# Substitutions in a minibinder against Bacillus Hfq

The starting design is a 94-residue minibinder directed at the RNA-binding protein Hfq from Bacillus.

Target sequence: MEETKLKVLQKERNRNRNRNRNTVSLQEKLLQEAMQEKKNVTLILLKGFHIKGTIQGYDLYSILIEAEGKQQLVYKHAISTIRF

Starting design: SKKPVSDEEFASLFSLGQTIHMFILAYILGGKEVEFVGAEPDFLKLSRSEKISRLRDMIRELKRIISEYEDPAVAFLAEDLEDAEELLRELEAQ

Predicted structure:
């Protein structure tokens, strides 16, 4: 369990590092800033649900968000709007 | 020579990469403390032989795409291919 969680975190971290080396989009810059500042953000889903929490990580496809001790891996195609 | 990628083709390629990403994370996280939102990872319900077959099909398709299109447009899929091949090796070793 602990090793598996570490592998996931390392893989997400490596993917972000590789992409950050080449190009930083406005979306990635805002996500990076929100994570560094530990901001509460709101993910507004295409279905209309809201997820509020702090960004724990992100990569090309997804955002890892935490609220009330629970982690949710939210795929970007399901997100309508990110409110920082 | 390799061809450029249209916007419509890019969306399809991105969706394929996302599917592989979901399969990999569903395997790694299988039943753990992370909830998936915006995806239903049914990969875990497949038998081992079905998982292997599904991965082989996806890897074959990724290799075809990477060989067919210009490198910058599909370069993001190289990491997904590497991850899929790693998962396949792990499943075959069981």
């Amino acid at each position: 369990m602990e090793e598996t969680k570490l592998k996931v975190l390392q893989k997400e971290r490596n993917r972000n590092r590789n992409r950050n080396r080449n190009t930083v989009s406005l979306q990635e810059k805002l996500l990076q800033e929100a994570m560094q500042e530990k901001k509460n953000v709101t993910l507004i889903l295409l279905k209309g649900f809201h997820i509020k929490g702090t960004i724990q990580g992100y990569d090309l496809y997804s955002i890892l968000i935490e609220a009330e001790g629970k982690q949710q891996l939210v795929y970007k195609h399901a997100i309508s709007t990110i409110r920082f | 020579s390799k061809k450029p990628v249209s916007d419509e083709e890019f969306a399809s390629l991105f969706s394929l990469g996302q599917t592989i990403h979901m399969f990999i994370l569903a395997y790694i996280l299988g039943g753990k403390e992370v909830e998936f939102v915006g995806a239903e990872p049914d990969f875990l319900k497949l038998s081992r032989s079905e998982k292997i077959s599904r991965l082989r099909d996806m890897i074959r398709e990724l290799k075809r795409i990477i060989s067919e299109y210009e490198d910058p447009a599909v370069a993001f899929l190289a990491e997904d291919l590497e991850d899929a091949e790693e998962l396949l090796r792990e499943l075959e070793a069981q």

Structures and effects on binding all come from computation, and none has been measured. Residues belong to the binder unless marked as the target's.

On helix 1, Phe14, Gln18, His21 and Met22 cover a patch formed by target Asp59, Leu60, Tyr61, Tyr75 and His77. Strand 1 pairs with a target strand through backbone hydrogen bonds, Glu35 with target Gln71 and Leu73, and Val37 with target Leu73 and Tyr75. On helix 4, Phe76 and Asp80 meet target Leu60 and Tyr61, while Glu79 and Asp83 form salt bridges with a basic target helix. This design is the first lead.

## Step 1: I28A+D80N

The predicted effect of I28A+D80N on binding is neutral. On helix 1, alanine still reaches target Val8, as Ile28 does. On helix 4, Asn80 keeps the hydrogen bond to target Tyr61 but loses the packing against it, and Phe36 loses target Tyr75. Neither the bulk at 28 nor the charge at 80 appears essential, and the lead is unchanged.

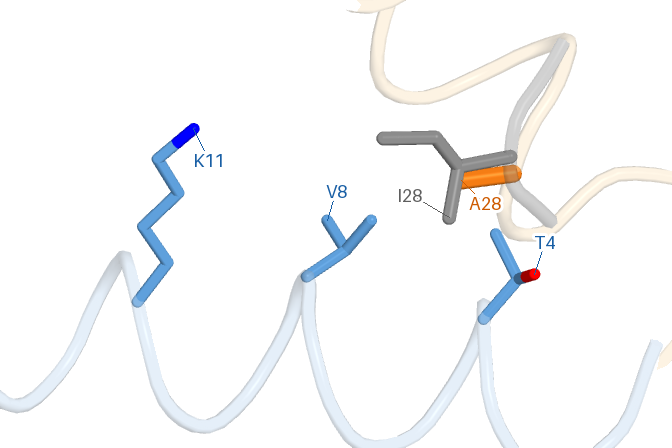
I28A near target Thr4, Val8 and Lys11, with the old side chain gray, the new one orange and target residues blue. Throughout, dashed lines are the polar contacts of just the one model drawn; the description keeps to bonds found in a majority of the models.

## Step 2: I28E+A39M

For I28E+A39M, the predicted affinity flag reads up. Glu28 only grazes target Val8, while Met39, in the loop after strand 1, keeps alanine's contact with target Tyr75. Val34 and Phe36 lose contacts with target Gln71 and Tyr75, respectively. Methionine may cover the tyrosine better, and glutamate may suit the nearby target lysines, but the contacts do not settle it. Both substitutions enter the lead.

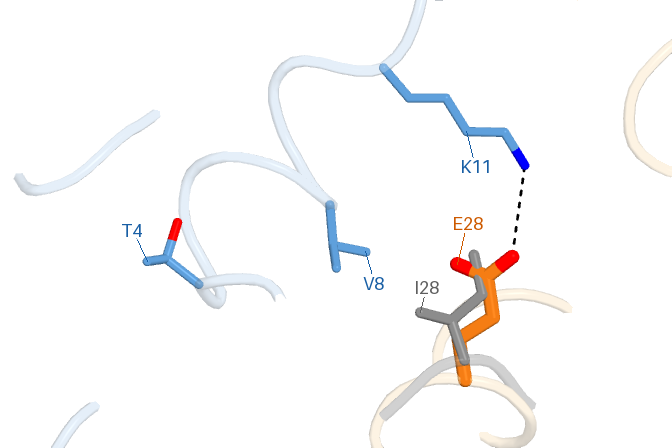
I28E beside target Thr4, Val8 and Lys11.

## Step 3: E35Q+F76D

Compared with the current lead, E35Q+F76D is predicted to reduce affinity. In the lead, Glu35 hydrogen-bonds to target Gln72 and Phe76 rests against target Leu60. The variant cannot be placed reliably, so its contacts are unknown, though aspartate is a poor chemical partner for leucine. The pair is dropped.

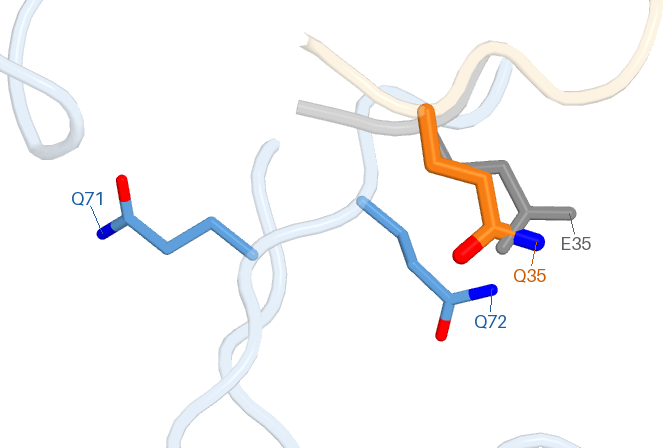
E35Q with target Gln71 and Gln72.

## Step 4: E35Q

As a variant of the current lead, E35Q alone is a stronger predicted binder. Gln35 keeps the backbone pairing and lies against target Gln72 instead of hydrogen-bonding to it. That small exchange does not clearly explain the gain, but the result points to F76D as the liability in step 3. Gln35 is carried forward.

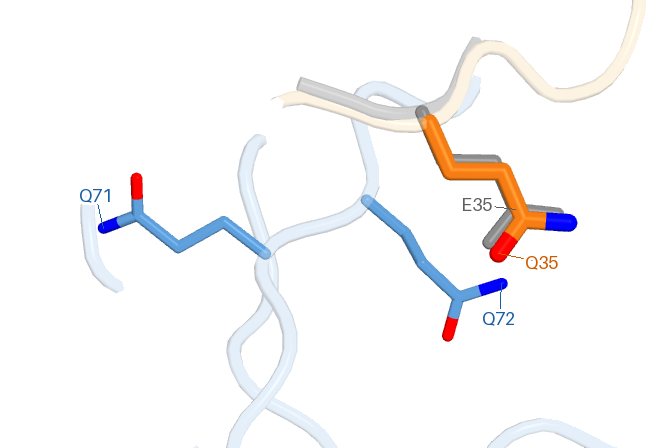
E35Q near target Gln71 and Gln72, with the old binder laid onto the new pose.

## Step 5: H21V+V37K

Predicted affinity for H21V+V37K goes down sharply, and no dependable pose emerges. In the lead, His21 hydrogen-bonds to target Asp59 and Tyr75, which a valine side chain cannot do. Val37 sits against target Ile51 and Val74, where lysine would bring charge into a nonpolar site. Either could be responsible, and neither is kept.

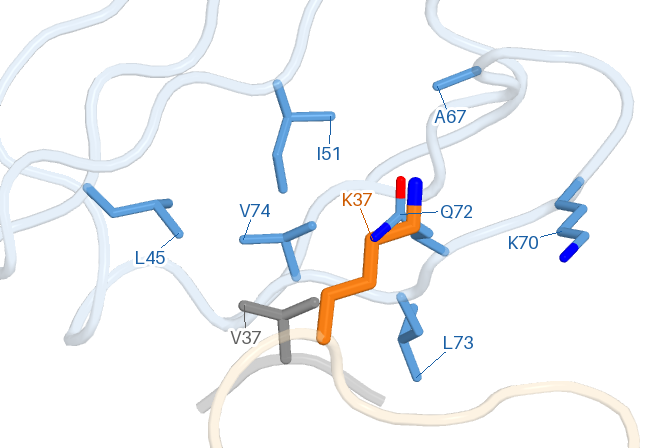
V37K near target Leu45, Ile51 and Val74, with the variant laid onto the earlier pose.

## Step 6: F14V+Q18N

The modelled effect of F14V+Q18N on binding is strongly detrimental. Phe14 normally covers target Leu60 and Tyr61, and Gln18 spans target Tyr61, Tyr75 and His77. The variant's placement is uncertain, but both replacements are shorter and plausibly leave this patch underfilled. The lead stands.

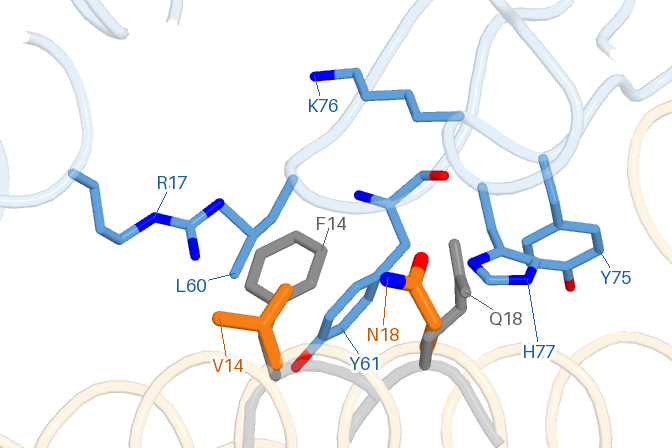
Q18N and F14V near target Leu60, Tyr61, Tyr75 and His77, with the variant laid onto the earlier pose.

## Step 7: D7V+V37P

D7V+V37P flags as far down in predicted affinity, with no trustworthy pose. Asp7, on helix 1, has no stable target contact, whereas Val37 pairs through its backbone with target Leu73 and Tyr75. Proline lacks the amide hydrogen used in strand pairing, making it the likelier cause. Both are discarded.

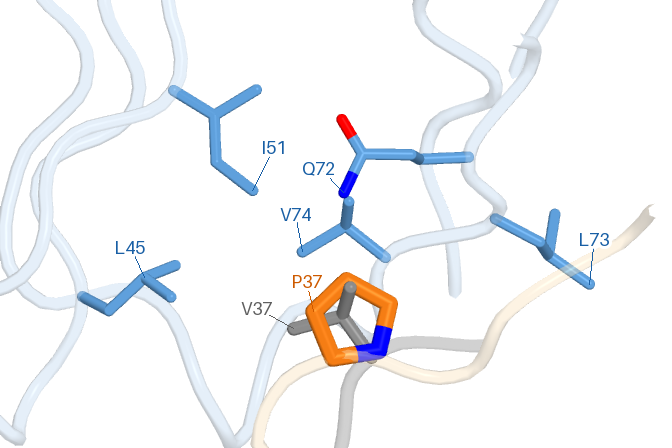
V37P near target Ile51, Leu73 and Val74, with the variant laid onto the earlier pose.

## Step 8: Q18L+E79D

Relative to the current lead, Q18L+E79D is predicted to enhance affinity. Leu18 touches the same target Tyr61, Tyr75 and His77 as glutamine, offering their rings a wholly nonpolar side chain. Glu79 has no persistent contact in the lead, but the shorter Asp79 forms a salt bridge with target Arg15. Asp80 loses its packing against target Tyr61. Either substitution could supply the gain, and both are adopted.

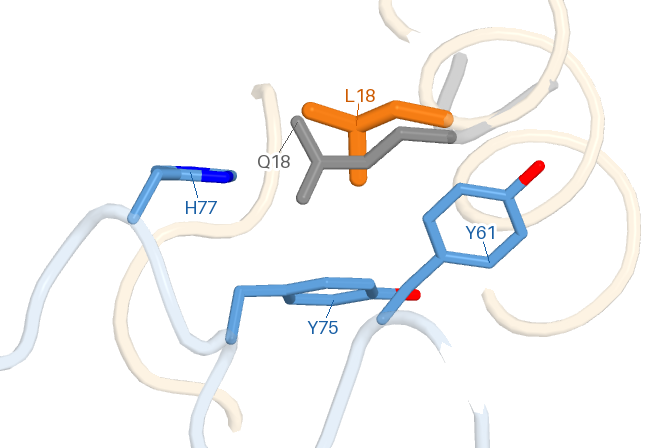
Q18L among target Tyr61, Tyr75 and His77, with the old binder laid onto the new pose.

## Step 9: F14K+E82A

F14K+E82A is computed to be a much weaker binder than the current lead. Lys14 loses target Leu60 and only brushes target Tyr61, and Val37 loses a contact with target Leu45. Position 82, on helix 4, has no regular partner before or after, so the missing aromatic ring is the more probable cause. The lead is retained.

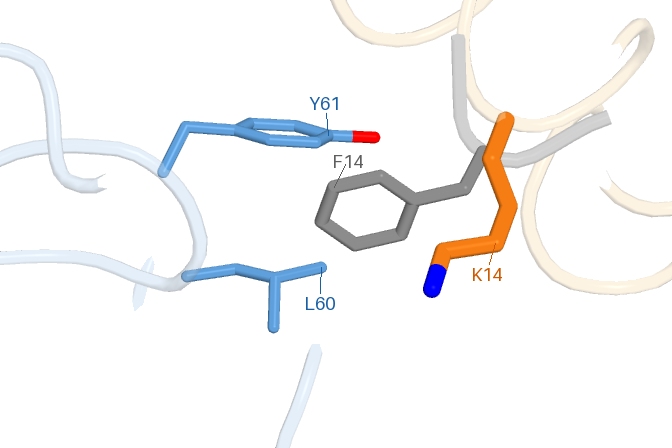
F14K beside target Leu60 and Tyr61.

## Step 10: L18A+Q35M

Predicted affinity for L18A+Q35M falls steeply. Ala18 keeps target Tyr61 but cannot reach target Tyr75 or His77. Met35 preserves the strand pairing and touches target Gln72, and Asp80 regains its packing against target Tyr61. The loss most plausibly comes from the space left at 18. Neither substitution is kept.

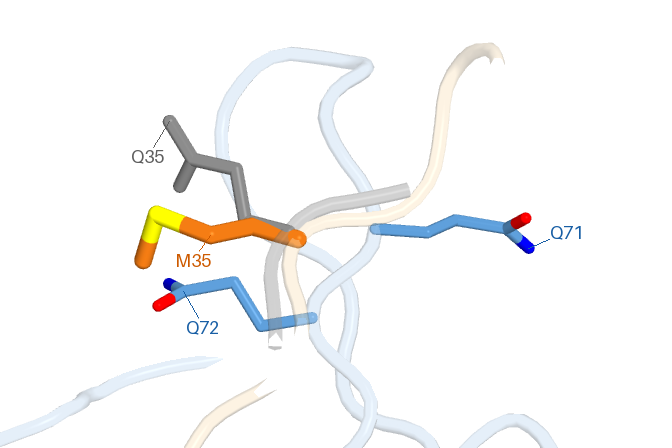
Q35M with target Gln71 and Gln72.

## Step 11: F76Y+D79G

The predicted effect of F76Y+D79G is strongly unfavorable. The pose shifts, and Tyr76 meets target Arg17 in place of Leu60. Gly79 gives up the salt bridge to target Arg15 and only skims target Arg13 and Asn16. Helix 4 thus loses nonpolar and charged contacts together, and glycine may also loosen the helix. The lead stays.

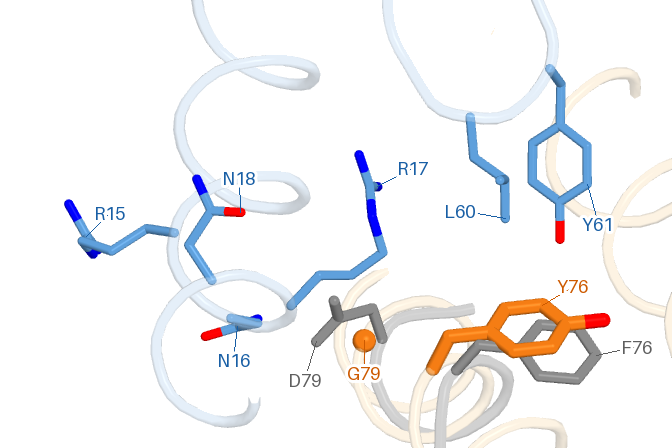
F76Y and D79G near target Arg15, Arg17, Leu60 and Tyr61.

## Step 12: H21F+E28D

The predicted affinity flag for H21F+E28D is sharply down, and the binding mode is unresolved. Phenylalanine keeps a ring at 21 but cannot make histidine's hydrogen bonds to target Asp59 and Tyr75. Glu28 forms a salt bridge with target Lys7 in the current lead, which the shorter aspartate might miss. Read with step 5, this suggests a need for polar groups at 21, although neither step isolates the position. The pair is dropped.

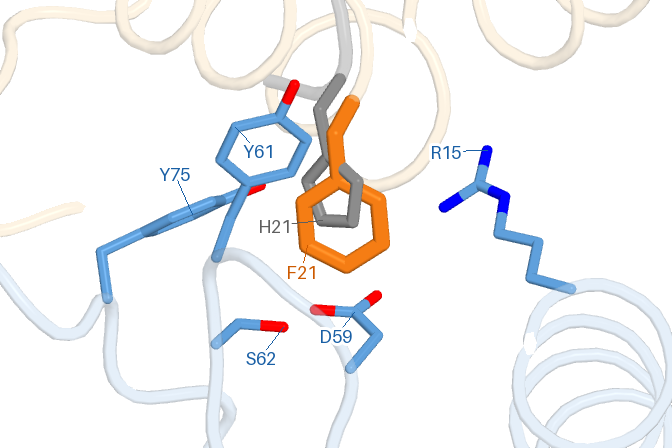
H21F near target Asp59, Tyr61 and Tyr75, with the variant laid onto the earlier pose.

## Step 13: L25W+V37L

Against the current lead, L25W+V37L is predicted to reduce affinity greatly. On helix 1, Leu25 touches target Leu73, and tryptophan adds target Lys7, Val8 and Lys11. Leu37 keeps the backbone pairing and target Val74 but trades target Leu45 for Ile51. The added contacts do not explain the drop; crowding, or the loss of a strand-favoring branched residue, might. The lead is unchanged.

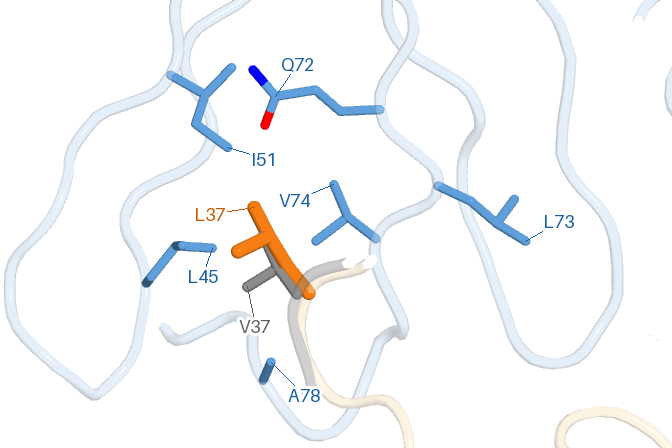
V37L among target Leu45, Ile51 and Val74.

## Step 14: I24F+F36E

As a variant of the current lead, I24F+F36E is expected to bind far more weakly, and it has no well-defined pose. Ile24, on helix 1, makes no lasting target contact, while Phe36 lies against target Leu73. Glutamate would put charge beside that leucine, and the larger Phe24 could disturb the binder's own packing. Neither is adopted.

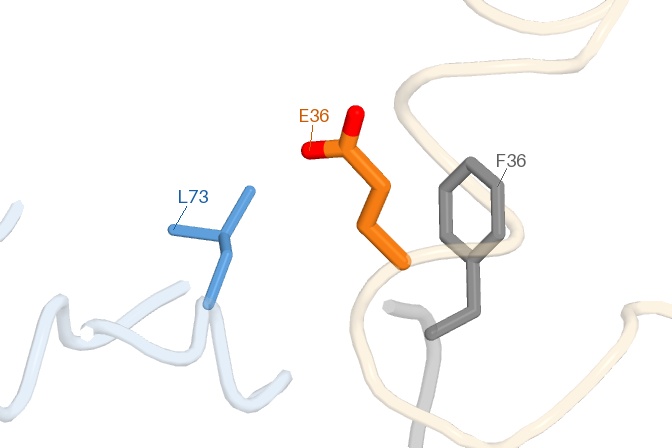
F36E beside target Leu73.

## Step 15: L25M+Q35E

Predicted affinity for L25M+Q35E goes up. Met25 keeps target Leu73 and extends to target Val8. Glu35 restores the starting residue, both hydrogen-bonding to and lying against target Gln72, and Asp80 again packs with target Tyr61. Since step 4 favored glutamine at 35, the slender, flexible methionine is a plausible source of the gain, though it is not tested alone. Both enter the lead.

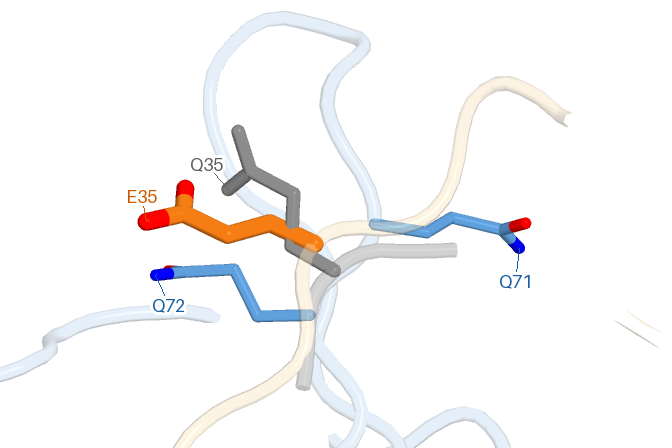
Q35E with target Gln71 and Gln72.

## Step 16: D7P

The computed effect of D7P on binding is neutral. Neither residue holds a target contact, and the only interface loss is Glu35's packing against target Gln72. Tolerance here is consistent with V37P causing the drop in step 7. The lead keeps Asp7.

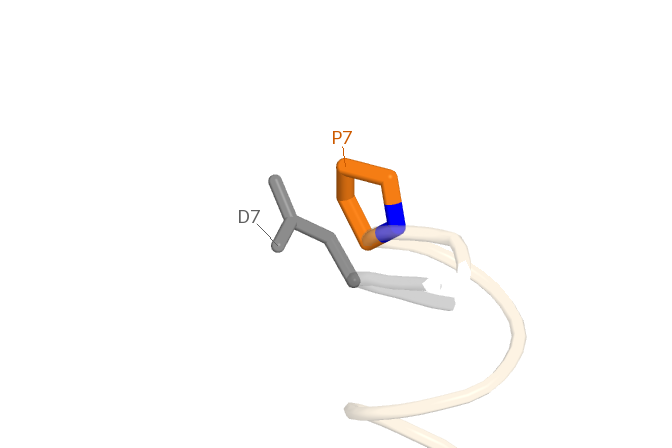
D7P, with no target residue close enough to be drawn.

## Step 17: F36V+A73D

F36V+A73D flags as down in predicted affinity. Val36 touches target Leu73 and now Tyr75, while binder position 73, on helix 4, remains off the interface. The pose shifts: Leu29 and Val34 gain contacts, but Glu35, Val37 and Asp79 lose packing with target Gln72, Leu45 and Arg15, respectively. Either substitution may change how the binder seats, and both are discarded.

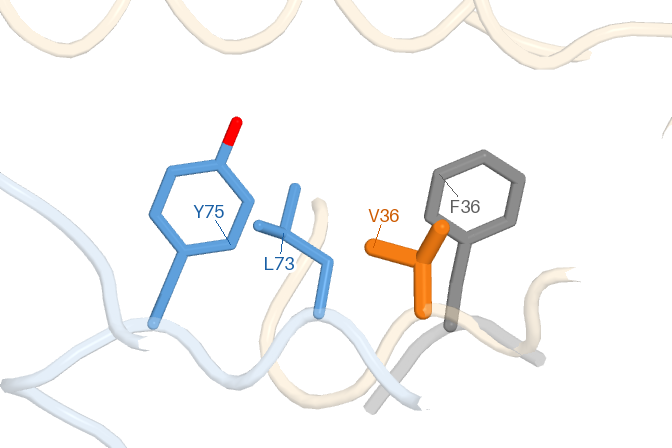
F36V with target Leu73 and Tyr75.

## Step 18: F14L+F76E

Compared with the current lead, F14L+F76E is predicted to lower affinity. Leu14 no longer holds target Leu60 or Tyr61, and Glu76 leaves target Leu60 for Arg19. Asp80 also loses its packing against target Tyr61. Uncovering this nonpolar loop probably costs more than the arginine contact returns. The lead stands.

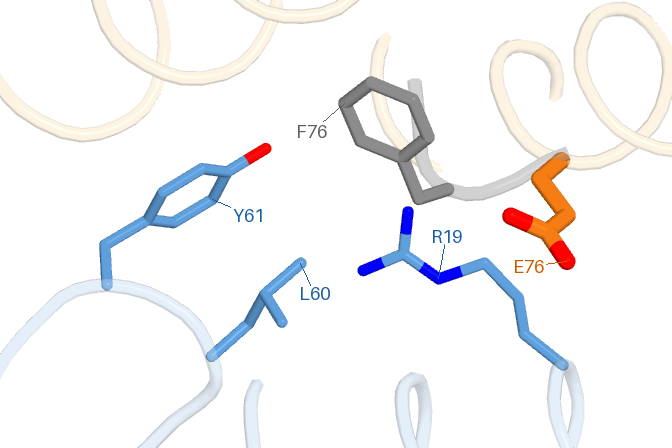
F76E near target Arg19, Leu60 and Tyr61.

## Step 19: F76L+D79M

F76L+D79M is a far weaker predicted binder than the current lead. Leu76 gives up target Leu60 for packing and a backbone hydrogen bond with target Arg19. Met79 touches target Arg15 and Arg19 but cannot form Asp79's salt bridges with them. Removing an acid from beside target Glu12 apparently does not compensate. The pair is dropped.

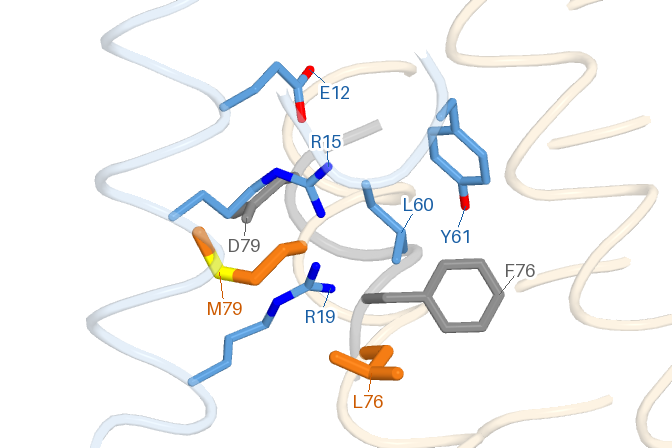
D79M and F76L near target Glu12, Arg15, Arg19 and Leu60.

## The resulting design

The best design is the lead from step 15, carrying Q18L+L25M+I28E+A39M+E79D. Its modelled interface is confident, and its predicted binding is far better than that of the start.

Final sequence: SKKPVSDEEFASLFSLGLTIHMFIMAYELGGKEVEFVGMEPDFLKLSRSEKISRLRDMIRELKRIISEYEDPAVAFLADDLEDAEELLRELEAQ

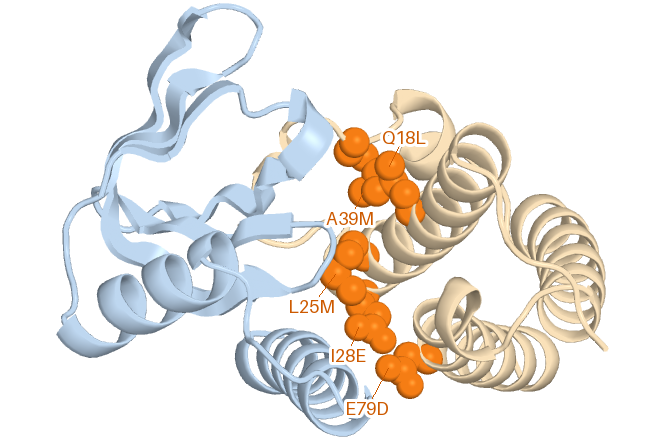
The whole final complex, with the target pale blue, the binder pale orange and side chains that differ from the start as orange spheres.

## What this target wants

Most substitutions were tested in pairs, so preferences at single positions are largely inferred. The predictions favor phenylalanine at 14 and 76 over target Leu60, leucine at 18 among target Tyr61, Tyr75 and His77, and histidine at 21 for hydrogen bonds to target Asp59 and Tyr75. Methionines at 25 and 39 accompany gains, as does glutamate at 28.

They also favor an intact paired strand, with Phe36 against target Leu73 and Val37 against target Leu45 and Val74. Position 35 pairs through its backbone and accepts glutamate or glutamine. Helix 4 appears best kept acidic: in the final model Asp79, Glu82, Asp83 and Glu86 form salt bridges across target Lys11, Arg15 and Arg19, despite the nearby target Glu12.

The predictions argue against replacing either phenylalanine over target Leu60, shortening position 18, or removing the polar groups at 21 or the charge at 79. They likewise disfavor charge or proline in the nonpolar part of the strand, and added bulk at 25 and 37 together, even when it brings new contacts.